# A minibinder on the strands of a bacterial gamma-glutamylcyclotransferase

The surface covered by the binder lay mostly along β-strands of a bacterial gamma-glutamylcyclotransferase, flanked by a helix and the N-terminal loop. It offered aliphatic side chains for packing, backbone groups for hydrogen bonding and glutamates for charge pairing.

Target sequence: MKSVRILYFAYGANLDLHGMELRCPGHRQISRAVLKDYRLMFKGVADIEPAPGHQVHGALYEITLDHLCNLDRFESYPLFYTRKLLELITDEGQQVEAVVYVMNNRSQYAPPNRGYLNVILTGCRQWELPEDYIRYIIERANNPDIGES

Starting minibinder, 77 residues: MLTEAERQRIALQASADKGIAVDPKTIRRDGNNHFVIGRYIDPDDPTRTLRGLVAVDLPDDPSEPPIVEVLAERSLN

Predicted structure:
Amino acid sequence: MKSVRILYFAYGANLDLHGMELRCPGHRQISRAVLKDYRLMFKGVADIEPAPGHQVHGALYEITLDHLCNLDRFESYPLFYTRKLLELITDEGQQVEAVVYVMNNRSQYAPPNRGYLNVILTGCRQWELPEDYIRYIIERANNPDIGES
Amino acid sequence: MLTEAERQRIALQASADKGIAVDPKTIRRDGNNHFVIGRYIDPDDPTRTLRGLVAVDLPDDPSEPPIVEVLAERSLN
Repeated sequence: MKSVRILYFAYGANLDLHGMELRCPGHRQISRAVLKDYRLMFKGVADIEPAPGHQVHGALYEITLDHLCNLDRFESYPLFYTRKLLELITDEGQQVEAVVYVMNNRSQYAPPNRGYLNVILTGCRQWELPEDYIRYIIERANNPDIGES
Repeated sequence: MLTEAERQRIALQASADKGIAVDPKTIRRDGNNHFVIGRYIDPDDPTRTLRGLVAVDLPDDPSEPPIVEVLAERSLN
């Protein structure tokens, strides 16, 4: 039985490894991961919301409590984002639990700043997330109604 | 390096504070903080069962109270 770890799932700006190292020096990269039954949404910045049948791709990091405090400041926790403990599926098919930042409710779609979106896309490419997912993110940033099902 | 006695003390503190059912052998230390994941009843709604990641800070000075903080959680029902 393994000890509890602080796992953090990033789906936005902290996918970019340069920025993640600045905020969380000495973190450990764990794996790509998928969050089922959620979808990515832009409300000026990236958010996720429950959406049966959809999924969010991202990355898992192992972090310290000090790292979590740094992330809190970056995310403006608890006023702008809150923390949830969610289940992820790794590339190896393992279910793990991780801390995930999710916006406080009632925000509506707003397009992301181009520089902010480029940071996310840089991170997506660094983690080699699926190309069709990267196209999907670009479409979500420009056309929130794309992929109606 | 956690002794069995330390593990039992941490599990008891989490149980006393949050009512968390935790296997002491799964506890991980990071400095003065000890991390546990477990189940407990929502103190604001007794019909809700929660699963949370909890930090237990045991100060070196035994006259100082332990600090128990829920870092992240979700509802199970």

The binder's fourth strand, through L71 to R74, ran beside target residues R83 to E87. Its second strand faced target V4, I6 and L65, its third reached L85 and E97, and its first lay near the target's N terminus.

All structures and outcomes described here were computed, and none was tested experimentally. Each trial introduced mutations into the incumbent, the best design up to that point, and was judged against it. Mutations always refer to the binder.

## Beside the target's N terminus

Trial 1 made T26L, and predicted binding was weaker. T26, in a binder loop, had rested against target M1 and shared a backbone hydrogen bond with V4. With leucine, the binder could not be placed reliably. Leucine has the same backbone groups, so the smaller, β-branched threonine may have been better at holding the loop in shape.

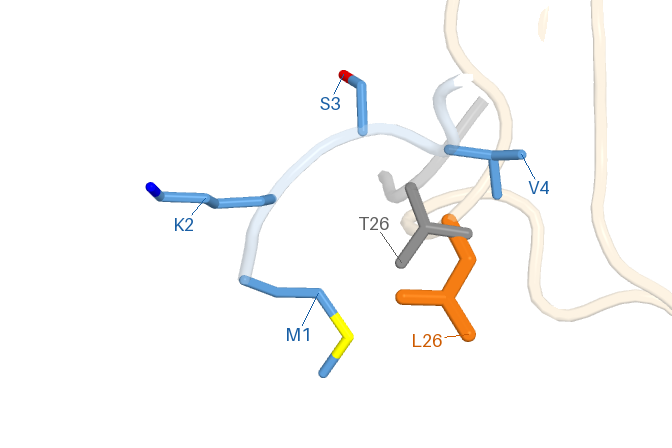
T26L is overlaid on the earlier pose near target M1, K2, S3 and V4, with the old side chain gray, the new one orange and target residues blue. Here and below, any dashes link polar atoms that lie close in one sampled model; the description keeps to bonds found in a majority of the models.

In trial 2, R28M was predicted to strengthen binding and became the incumbent. On the first strand, R28 had touched target S3 and V4 and formed a salt bridge with E62. Methionine gave up that charge pair and lay against V4 and R5, suggesting that a flexible nonpolar chain could serve here and that the bridge was dispensable.

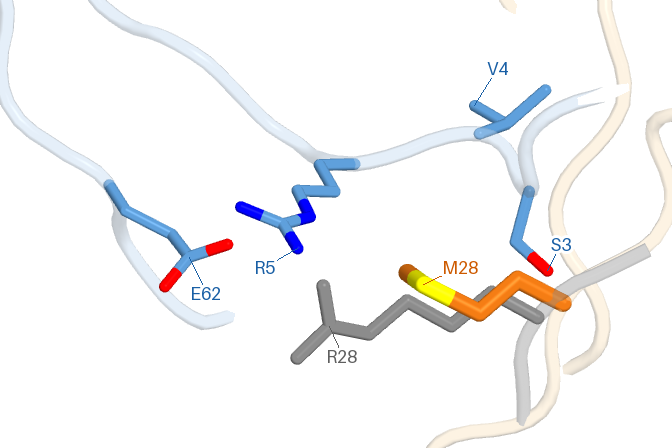
R28M is shown with target S3, V4, R5 and E62.

## The third and fourth strands

Trial 3 combined L53I/A72M, and computed binding went down sharply. L53 on the third strand had contacted target L85, while A72 on the fourth nestled among R83, K84, L85 and V99. The variant had no dependable binding mode. Methionine may have overfilled a space suited to a methyl group, but its effect could not be separated from that of L53I.

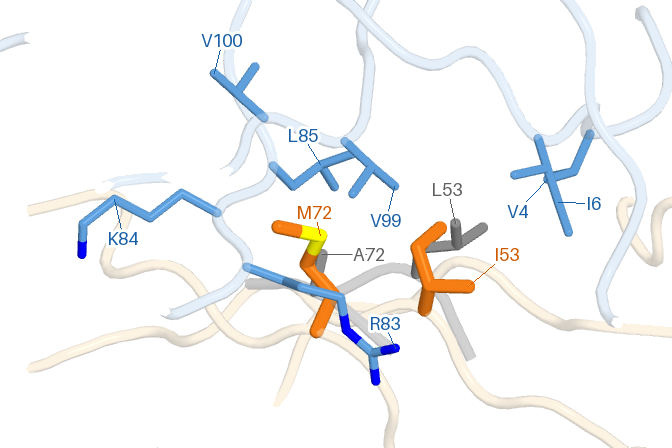
L53I/A72M is overlaid on the earlier pose among target residues including R83, K84, L85 and V99.

R51E, in trial 4, was predicted to destabilize the complex greatly. From the third strand, R51 had formed a salt bridge with target E97. Glutamate would bring like charges together there, a plausible reason why the binder no longer settled into a clear position.

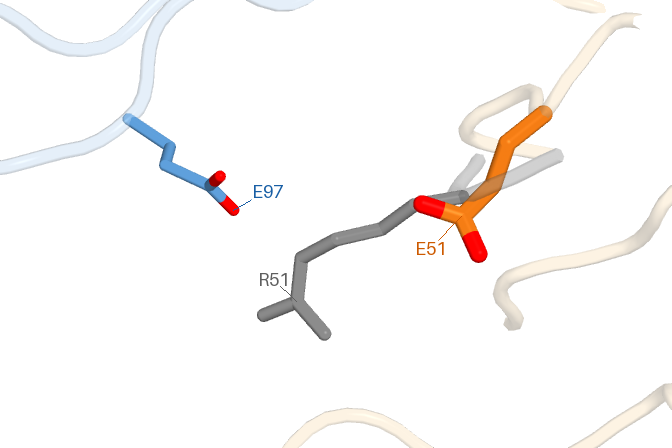
R51E is shown with target E97.

Trial 5 introduced V54F, which outperformed the incumbent in silico and was carried forward. Neither valine nor phenylalanine at this third-strand position kept a steady contact with the target. The larger ring might have improved packing within the binder, but the contacts did not explain the gain.

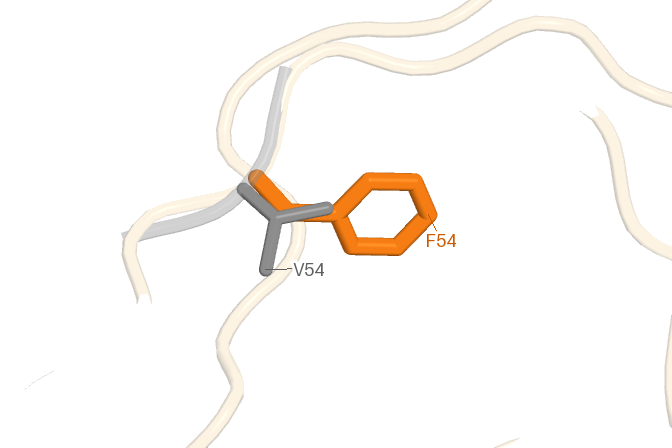
V54F is shown with no target residue close enough to draw.

With D57Y in trial 6, predicted binding was essentially unchanged, and the mutation was not kept. This position, farther along the third strand, made no lasting target contact as either a small acid or a large aromatic.

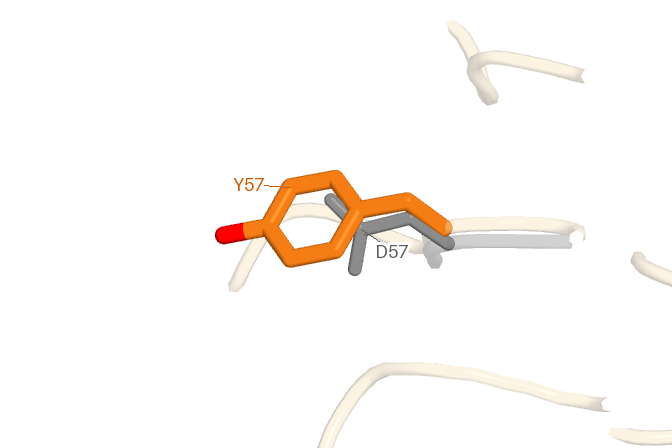
D57Y appears without any target residue in drawing range.

Trial 7 tested R74N, and predicted binding was far weaker. On the fourth strand, R74 had paired with both E87 and E97 of the target and hydrogen-bonded to the backbone of L85. The variant could not be positioned with confidence. Asparagine, short and neutral, presumably lacked both the reach and the charge to engage the glutamates.

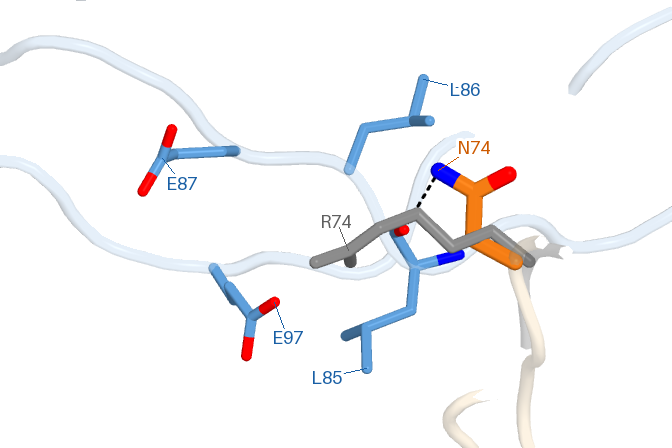
R74N is shown with target L85, L86, E87 and E97.

The pair V70L/E73D, in trial 8, underperformed in silico by a wide margin. Both sites lay on the fourth strand, where V70 had grazed target R83 and E73 had made a main-chain hydrogen bond with L85. No trustworthy arrangement emerged afterward. Aspartate favors strands less than glutamate does and might have disturbed the pairing, although this trial alone could not assign the loss.

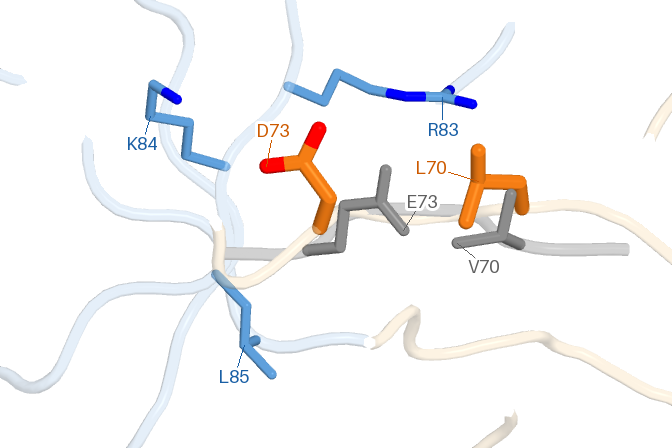
V70L/E73D is shown with target R83, K84 and L85.

## The rim of the interface

Trial 9 made the reversion M28R; computed binding went up, and this design, still carrying V54F, became the incumbent. M28 had by then been resting on target R5. The restored arginine contacted V4 without recovering its bridge to E62, while binder D30 gained packing and a hydrogen bond with target S3. Since opposite exchanges had each been favored, the preference may have depended on V54F or on small differences in the modelled pose.

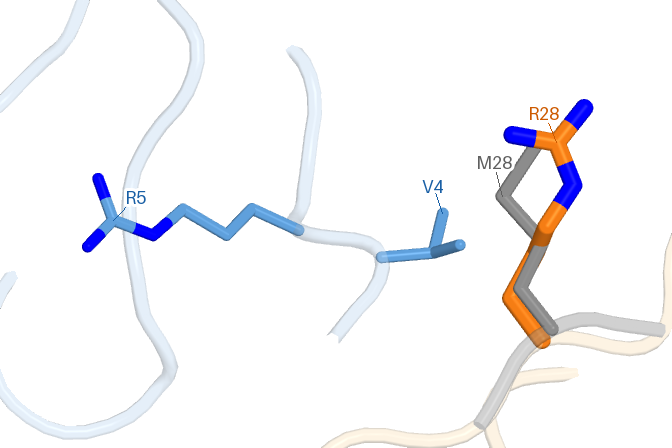
M28R is shown with target V4 and R5.

Trial 10 tried V70L alone, which left predicted binding about the same and was not retained. Leucine, like valine, only brushed target R83. This pointed to E73D, or its combination with V70L, as the source of the loss in trial 8, though residue 28 had changed in the meantime.

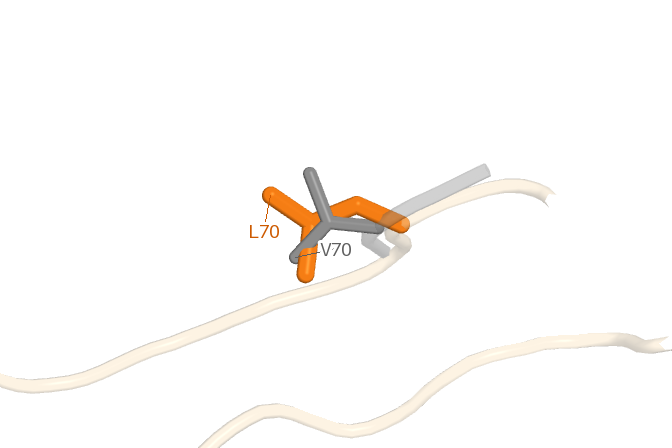
V70L is shown with no target residue near enough to draw.

## Across the face of the sheet

In trial 11, R51Y was predicted to weaken binding severely. The arginine had again been paired with target E97, and the tyrosine variant found no well-defined placement. Because a neutral residue also fared poorly, the earlier loss with glutamate probably involved the missing positive charge and not merely repulsion.

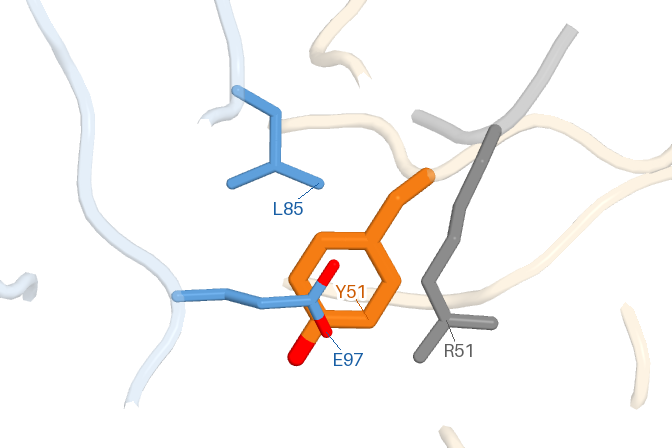
R51Y is overlaid on the earlier pose beside target L85 and E97.

N33V followed in trial 12, and computed binding fell steeply. On the second strand, N33 had only skimmed target L65, whereas valine packed against it. Elsewhere, however, binder D30 lost its hydrogen bond and packing with target S3, and binder I37 lost contact with L85. A closer hydrophobic fit at one spot seemed to have come at the expense of the wider interface.

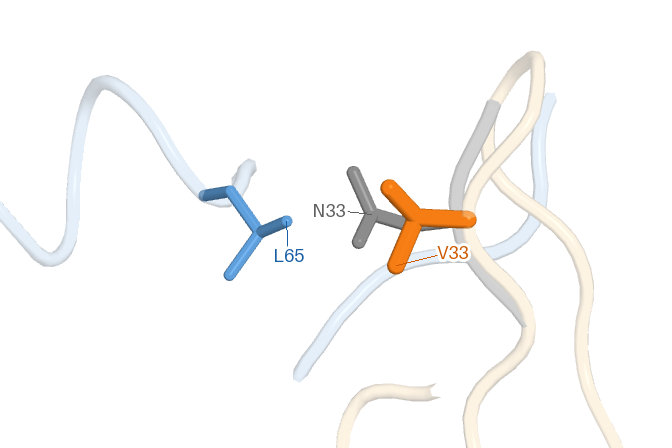
N33V is shown with target L65.

Trial 13 made I37N, and predicted binding was much weaker. I37, also on the second strand, had lain against target L85 and E97. Asparagine formed a hydrogen bond with E97 but gave up the packing, and the bond from binder D30 to target S3 disappeared. A polar contact, which must compete with water, was apparently poor compensation for nonpolar cover over L85.

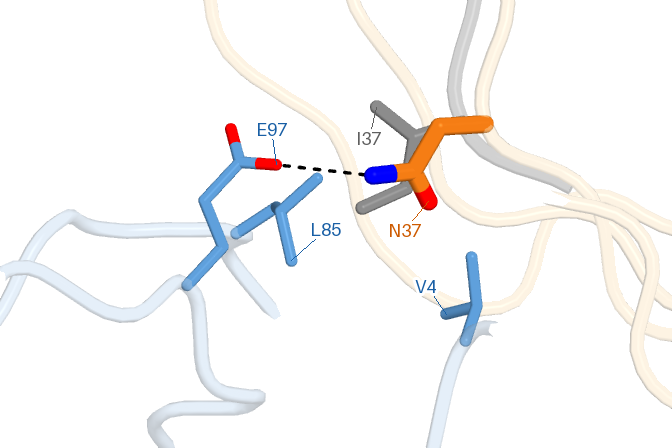
I37N is shown with target V4, L85 and E97.

A72Y, in trial 14, was predicted to destabilize the complex substantially. Alanine had fitted closely among target R83, K84, L85 and V99, and with tyrosine the binder's position became uncertain. The ring most likely had no room between the paired strands. Crowding would also fit the earlier result with A72M, without clearing L53I of a part in it.

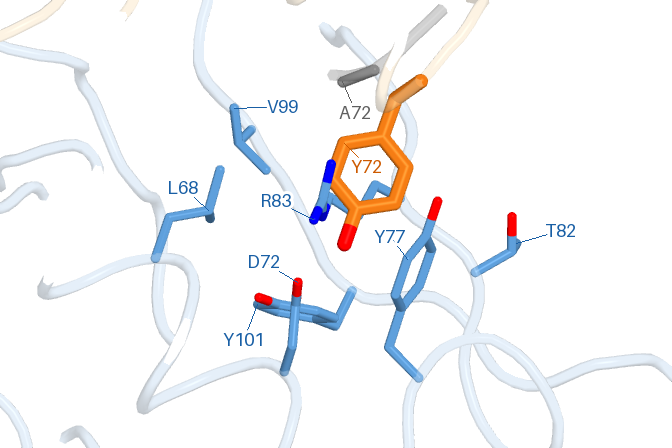
A72Y is overlaid on the earlier pose among target residues including L68, Y77, R83, V99 and Y101.

Trial 15 introduced R51F, which greatly underperformed the incumbent in silico. Phenylalanine replaced the salt bridge to target E97 with packing on L85 and E97. Binder F35 also gained a contact with target V4, while binder D30 lost its hold on S3. Glutamate, tyrosine and phenylalanine had all removed the positive charge, suggesting that added nonpolar contact could not stand in for it.

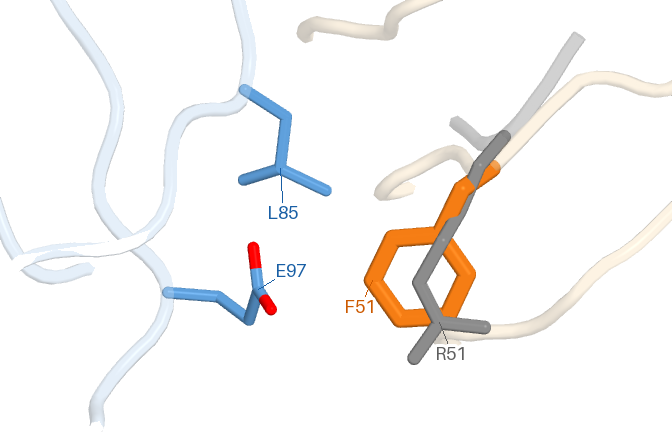
R51F is shown with target L85 and E97.

## The scaffold and the hydrophobic contacts

Trial 16 combined R7A/D57Y; predicted binding was stronger, and both mutations entered the incumbent. Neither position 7, in the first helix, nor position 57 held a steady target contact before or after, and the hydrogen bond from binder D30 to target S3 was lost. The contacts therefore did not explain the gain, and that bond appeared inessential. D57Y had been neutral on an earlier background, hinting at R7A or the combination, but R7A was never tried alone.

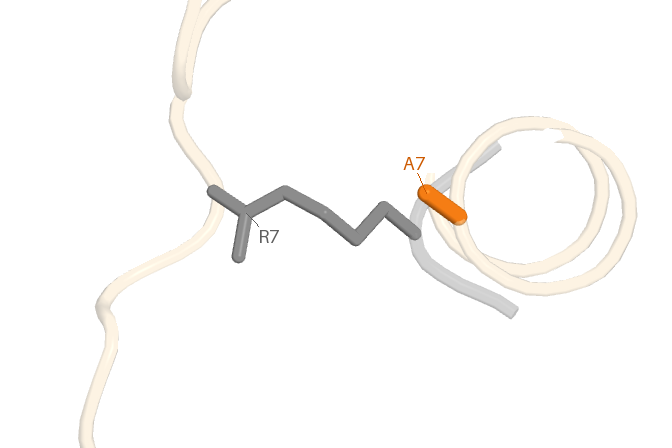
R7A is shown with no target residue within drawing distance.

With L71M in trial 17, computed binding went down markedly. L71 on the fourth strand had packed against L65 and L68 of the target helix and hydrogen-bonded through its backbone to R83. Methionine made only glancing contact with these residues and I6; the binder shifted, and its I37 left target E97. Branched leucine probably seated against the helix in a way that the slender, flexible methionine could not.

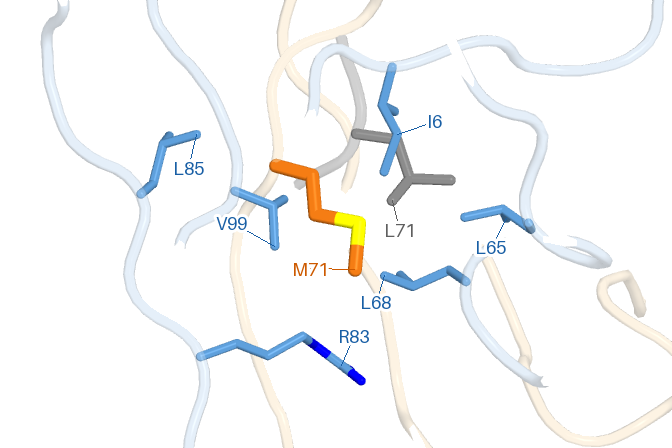
L71M is shown with the old binder overlaid on the new pose, near target I6, L65, L68, R83, L85 and V99.

Trial 18 tested A21P, which was predicted to weaken binding considerably. Neither residue at this loop position engaged the target consistently, yet binder R74 lost its salt bridge with target E87. Proline restricts the backbone and removes an amide hydrogen, so a distortion of the loop may have spread to the binding face.

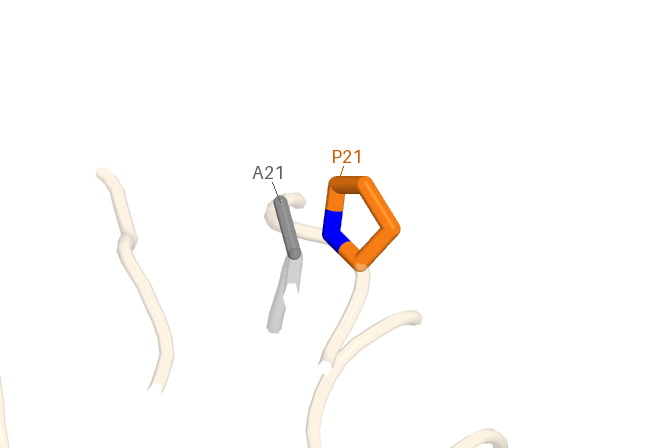
A21P is shown with no target residue close enough to include.

In trial 19, I37L underperformed in silico. Leucine preserved the contact that isoleucine had made with target L85 but lost the one with E97. The penalty was smaller than with asparagine, consistent with hydrophobicity supplying part of what this position needed and isoleucine's β-branched shape supplying more.

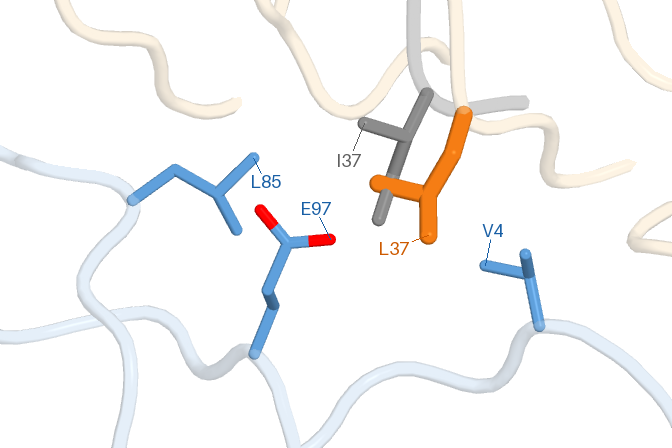
I37L is shown with target V4, L85 and E97.

## The interface as a whole

The best design was the incumbent from trial 16, which differed from the start by R7A/V54F/D57Y. Its predicted binding was far stronger than that of the starting design, and its interface was modelled with confidence.

Final sequence: MLTEAEAQRIALQASADKGIAVDPKTIRRDGNNHFVIGRYIDPDDPTRTLRGLFAVYLPDDPSEPPIVEVLAERSLN

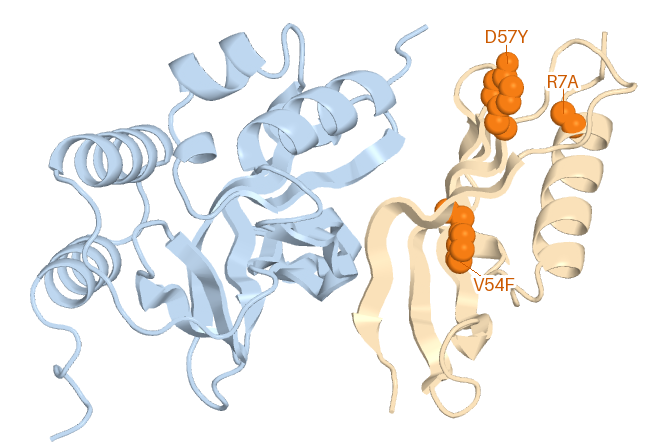
The whole final complex is shown with the target pale blue, the binder pale orange and the side chains that differ from the start as orange spheres.

The predictions favored a binder whose fourth strand paired with the target backbone at L85, with a branched leucine at 71 against target L65 and L68, a small alanine at 72 and probably glutamate rather than aspartate at 73. They favored long, positive side chains opposite the target's acidic patch, with binder R51 meeting E97 and R74 meeting both E87 and E97. Isoleucine was preferred at binder position 37, covering target L85 alongside binder L53. Binder F35 and D30 completed the contact surface but were never varied, and position 28 showed no fixed preference.

The predictions disfavored bulk at binder position 72, loss of either positive charge at 51 or 74, a polar residue at 37 and proline at 21. Even conservative exchanges at 37 and 71 were costly, as were the more hydrophobic residues tried at 26 and 33. All the retained mutations lay outside steady contact with the target, so the predictions favored preserving the binding face and varying the scaffold around it.